# Mutations in a minibinder against HxsD

The target is HxsD, a His-Xaa-Ser system protein from Pseudomonadaceae, possibly represented here by a single domain.

Target sequence: MSWCFSLELDESLYPLSVVRRAAYAMAGDCSIQIDRAETKLILGISSVSPTADFTELQAKAQLLRTLNDFVLREVIRQETRGVHELLAKAALHGSGVS

Its site is largely helical, spanning L64 to A91, with additions from L9 on a strand and L13 and Y14 in a loop. A 63-residue binder meets it through helices 1 and 2 and the loops that follow them.

Starting binder: MSEEIKELLREVLRRIKGKMRRINEATGSNYPPTRQFEEFLEEFVKEGFISEEDAKEILREVL

Structure prediction before any mutation:
């Protein structure tokens, strides 16, 4: 059975780059079109094959899981940028390491 | 120095958790960052900045 649905995402929480990566990761299972409207990303998701066992509920669950995994990885990358360098400098300047 | 390093890591992880809470609320999700936090802290354990005990303590405090 063919299906389609949409998701509205806040771009401040789900950057376009992350959403594009998630859409690419899903391309074998569903078709995703991304539109931008103000501060929102509007995703249109549809089945690629009417005979597949991949349901709308499964697609939504997998898409949200994929989106949140990629977002979490990006948030960690951003928030931890330079932490190792900062700690290394602190250890060297403290000399108290030795 | 060890306590200063641990407090820096706590603050970073608390900030990430806060951002994930906002994201989870926006989509009605409850995606826990537990595995990613463990992996992040393990890097600092392997590099000698904190002990494994410190990493477990930090996880308990921020999760």

All structures and binding outcomes here come from computation, not experiment. Each round mutates the working design, the best so far, and is compared with it. Mutated positions belong to the binder, and target residues are labelled as such.

## Helix 1 and its neighbors

Round 1 pairs I16N with Q36F, and the short version is likely no change in binding. In helix 1, I16 rests against target V75, I76 and E79; the polar asparagine loses I76 but hydrogen-bonds to E79. In helix 2, F36 keeps target L72 and adds R73. Nearby, P33 loses target L72, while L8, L9 and F40 gain contacts. These trades may cancel, and neither mutation is kept.

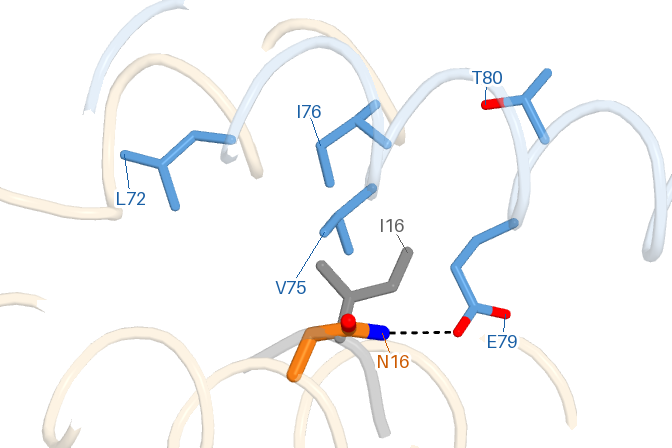
I16N near target V75, I76 and E79, with the old side chain gray, the new one orange and target residues blue. Throughout, dashed lines are the polar contacts of just the one model drawn; the discussion ignores those that don't recur across predictions.

For R22K with E43A in round 2, the predicted binding verdict is neutral. R22, in helix 1, has no consistent partner, and lysine only grazes target L13. Alanine removes the faint contact of helix 2's E43 with target H84. Both positions appear peripheral, and both stay unchanged.

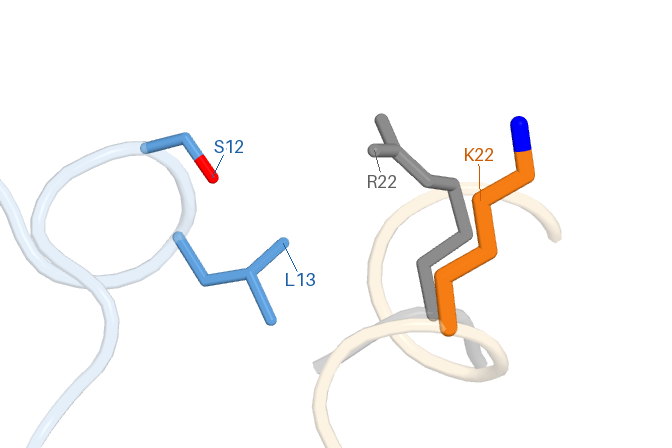
R22K beside target S12 and L13.

In round 3, the R22T variant's modelled grip is no tighter or looser than before. Threonine also just brushes target L13, suggesting that the site needs neither length nor positive charge here. R22 remains.

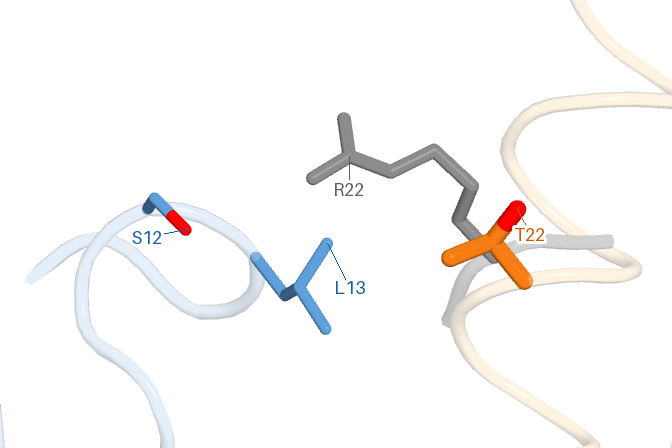
R22T beside target S12 and L13.

With I23L in round 4, predicted binding holds steady. This helix 1 isoleucine lies against target L13 and Y14, and leucine keeps Y14 while exchanging L13 for V71. The nonpolar patch seems to accept either isomer, so I23 stays.

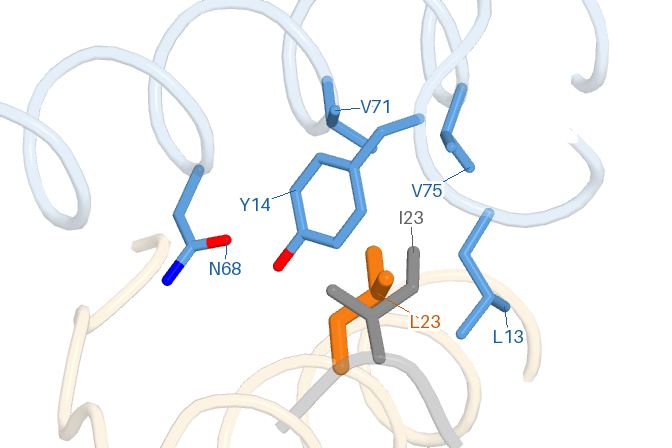
I23L among target L13, Y14 and V71.

Round 5 tests T27V, with no computed effect on binding. Late in helix 1, T27 hydrogen-bonds to target Y14 and contacts both Y14 and L64. Valine has a similar shape but no hydroxyl, and retains only nonpolar contact with Y14. The hydrogen bond therefore looks dispensable, although T27 is retained.

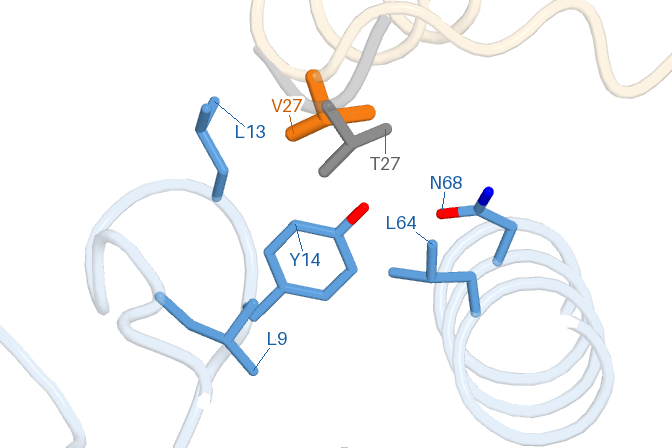
T27V near target Y14 and L64.

Round 6 combines I16L and N30E, which likely leave binding unchanged. Leucine meets the same target V75, I76 and E79 as isoleucine, while loop position 30 engages nothing consistently in either form. P33 again loses target L72, at no apparent cost. Neither mutation is adopted.

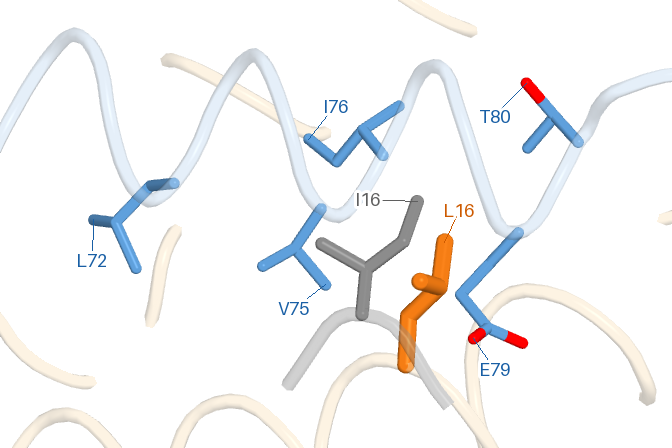
I16L facing target V75, I76 and E79.

## The surface around target N68

For M20F with Y31L in round 7, the modelled verdict is neutral. In helix 1, M20 contacts target L72, and the broader phenylalanine also covers N68. In the loop, Y31 lies against target N68 and D69 and hydrogen-bonds to D69; leucine gives these up for contact with R65. A gain at one position may mask a loss at the other. The pair is set aside.

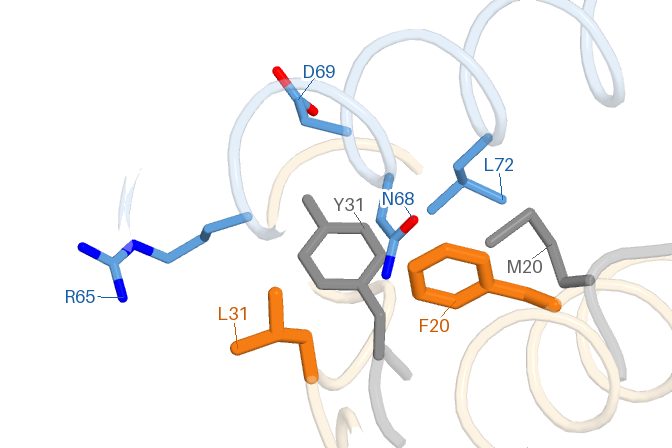
Y31L and M20F near target R65, N68, D69 and L72.

In round 8, the variant carrying M20F and F49L has a tighter predicted grip than before. F20 again spans target N68 and L72, this time with Y31 in place. In the loop after helix 2, L49 keeps target L87 but loses the contact F49 makes with A88. The ring's wider coverage at position 20 is a plausible cause, but neither mutation is tested alone. Both enter the working design.

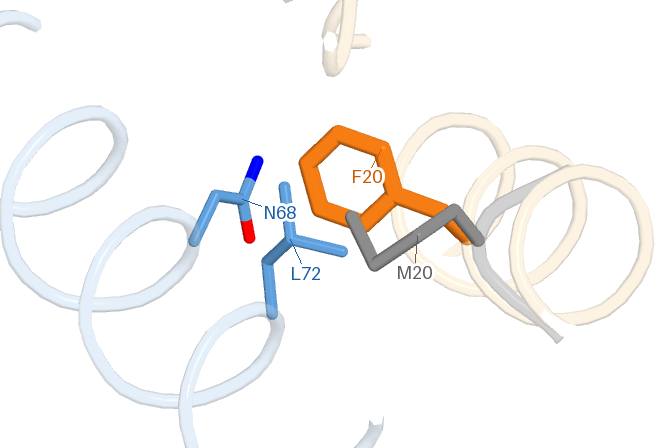
M20F against target N68 and L72.

With S29T in round 9, computed binding improves over the working design. Loop residue S29 now only skims target L64 and N68, whereas threonine sits against L64 and hydrogen-bonds to N68. Its extra methyl group probably supplies nonpolar contact and helps orient the hydroxyl, suiting this mixed surface. T29 is carried forward.

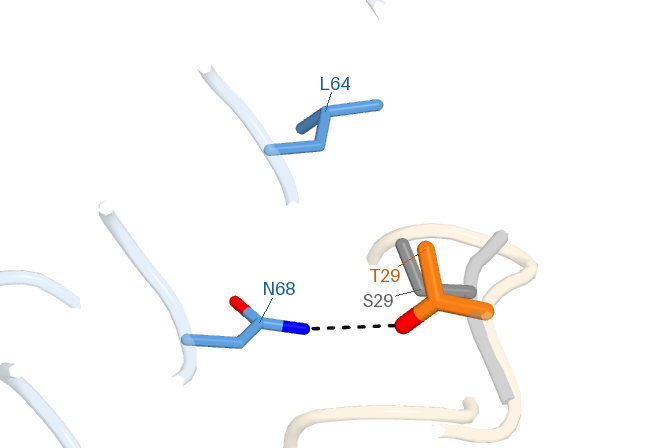
S29T beside target L64 and N68.

## Along the two binding helices

Round 10 introduces K19Y, which is predicted to be strongly unfavorable. K19, in helix 1, lays its aliphatic stem along target V75 and E79 and forms a salt bridge with E79. The tyrosine variant cannot be placed reliably on the target, so its contacts are uncertain. Lost charge and a bulky, rigid ring could both contribute. K19 stays.

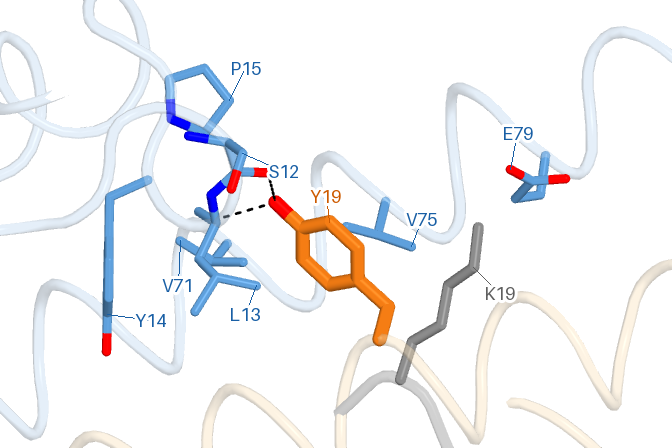
K19Y with nearby target residues, including V71, V75 and E79.

The short version for V12A, in round 11, is likely no change in binding. Here V12, in helix 1, makes only glancing contact with target E79 and T80, and alanine retains a trace with T80. There is apparently little to lose, and the mutation is not taken up.

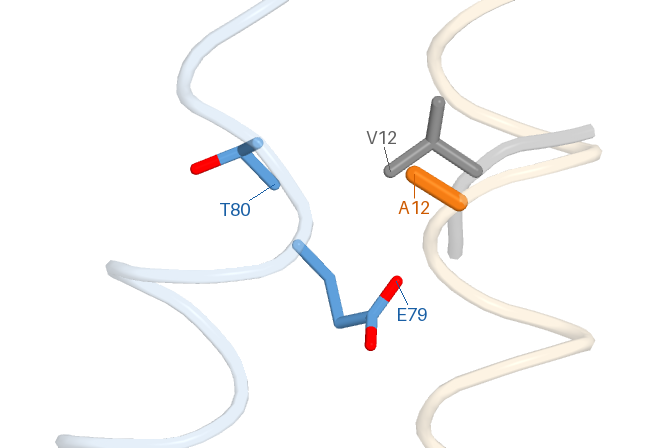
V12A near target E79 and T80.

For F44L in round 12, the predicted verdict is neutral. F44, in helix 2, covers target V83, H84 and L87, and the smaller leucine loses V83. Meanwhile E47 gains a hydrogen bond to target H84, L49 also reaches H84, and T27 loses its bond to target Y14. This patch seems to accept a nonpolar side chain without a ring, but F44 remains.

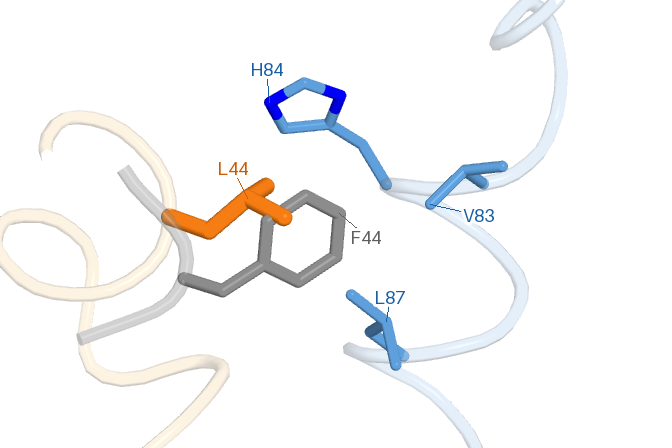
F44L against target V83, H84 and L87.

In round 13, the T27Q variant's modelled grip is looser than before. Glutamine contacts target L9 and Y14 but gives up L64 and the hydrogen bond to Y14; far away, M1 picks up target A90. Valine loses the same interactions without penalty in the earlier design, so the likelier problem is a long, polar side chain where a compact, branched one fits. T27 is retained.

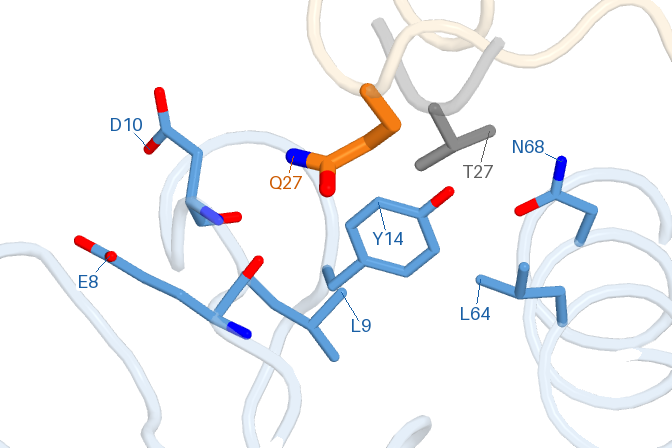
T27Q among target L9, Y14 and L64.

With K19R and I23L in round 14, predicted binding deteriorates sharply. Arginine preserves the target V75 contact and E79 salt bridge and adds a hydrogen bond to Q78, though it no longer lies along E79. L23 adds target L13 to Y14 and V71. Further along, N24 loses a hydrogen bond to target N68, and T27 loses both its Y14 bond and L64.

Because I23L alone is neutral in round 4, suspicion falls on arginine or the combination, which may shift the end of helix 1. Keeping the salt bridge is apparently not enough. Both mutations are discarded.

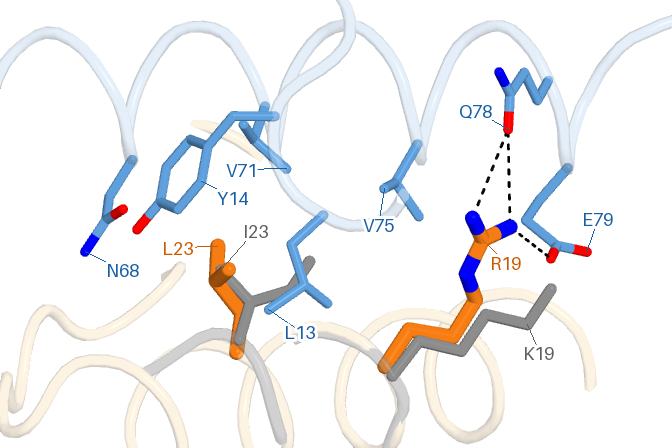
I23L and K19R near target L13, Y14, V71, V75, Q78 and E79.

## Helix 3 and the surface around target D69

Round 15 makes E61D, which is computed to be favorable. Neither glutamate nor the shorter aspartate at this helix 3 position has a consistent target partner, so the contacts do not explain the gain. D61 joins the working design.

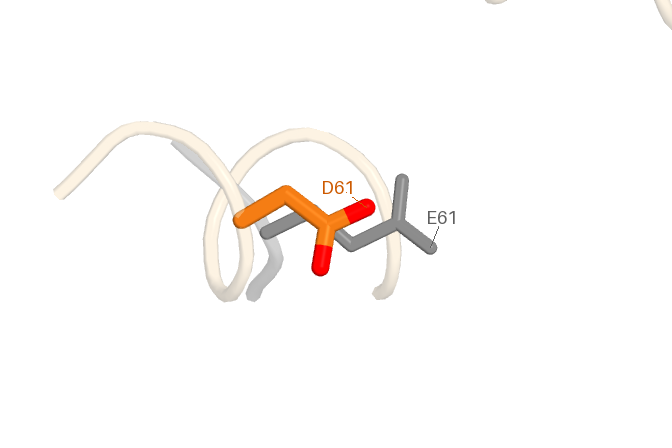
E61D, with no target residue close enough to show.

Round 16 pairs E4Q with Q36M, and the short version is likely much worse binding. Position 4, early in helix 1, stays clear of the target. Q36 now hydrogen-bonds to target D69 while contacting L72 and R73. Methionine touches all three, plus I76, but cannot donate that bond. F20 and Y31 gain target I76 and L72, respectively, while I16 loses target V75 and both F20 and N24 lose target N68.

Leaving an acidic group without its partner may be costly, which would also fit the tolerance of Q36F in round 1, when Q36 has no such bond to lose. The charge change at position 4 cannot be excluded, however. Neither mutation is kept.

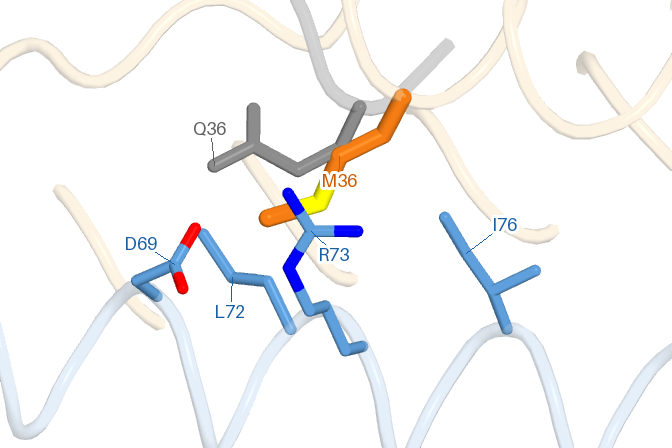
Q36M among target D69, L72, R73 and I76.

For V12I with Y31Q in round 17, the predicted verdict is favorable. Isoleucine contacts target E79, as valine does in this model. Y31 here lies against target L64, R65 and N68 and hydrogen-bonds to the target's A61 backbone. Glutamine keeps R65 and bonds to D69 instead, while N24 loses its bond to target N68. An amide suits the D69 carboxylate in a way that round 7's leucine cannot, but the credit cannot be separated from V12I. Both are adopted.

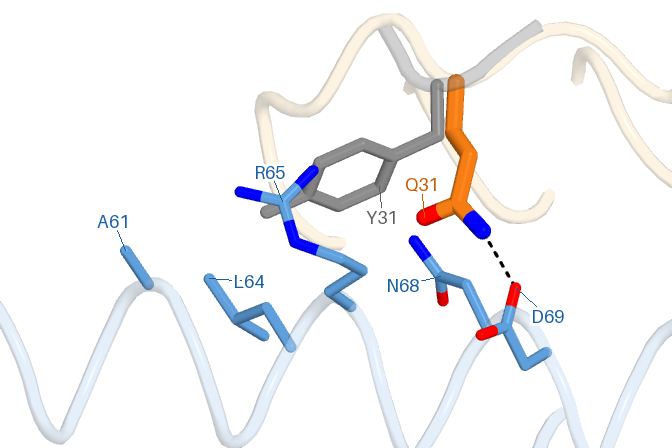
Y31Q near target A61, L64, R65, N68 and D69.

## The assembled interface

The best design overall carries V12I, M20F, S29T, Y31Q, F49L and E61D. Its interface is modelled with confidence, and its predicted binding is far better than that of the starting binder.

Final binder: MSEEIKELLREILRRIKGKFRRINEATGTNQPPTRQFEEFLEEFVKEGLISEEDAKEILRDVL

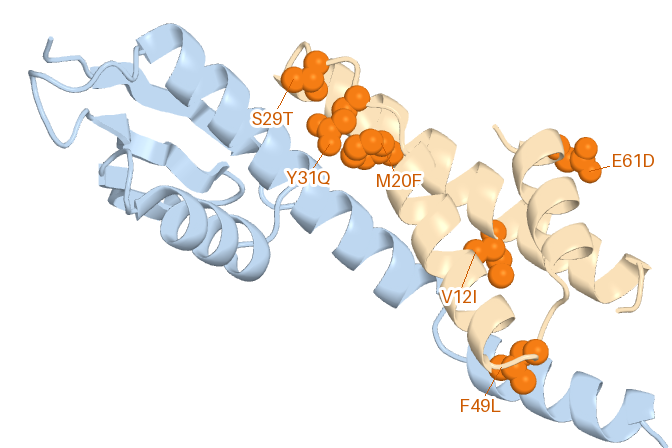
The final complex, with the target pale blue, the binder pale orange and side chains that differ from the start as orange spheres.

The predictions favor a nonpolar band along the target's helical face. Binder I16 covers target V75 and I76, F20 covers L72, and I23 meets L13, Y14 and V71. Binder F37 and F40 add to target I76, while F44, L49 and I50 gather around target L87. Leucine is tolerated at binder positions 16, 23 and 44 in the designs tested.

Around this band, the models favor well-placed polar groups: binder K19 and R15 pair with target E79, E39 with R73, and E47 with H84, while Q31 and Q36 both hydrogen-bond to target D69. Compact, branched side chains suit binder positions 27 and 29, with threonine at 29 serving both target L64 and N68.

The predictions argue against tyrosine at binder position 19 and glutamine at 27 and, less conclusively because they are tested in pairs, against arginine at 19 and methionine at 36. At these positions, fit and polar pairing appear to matter more than simply touching more of the target.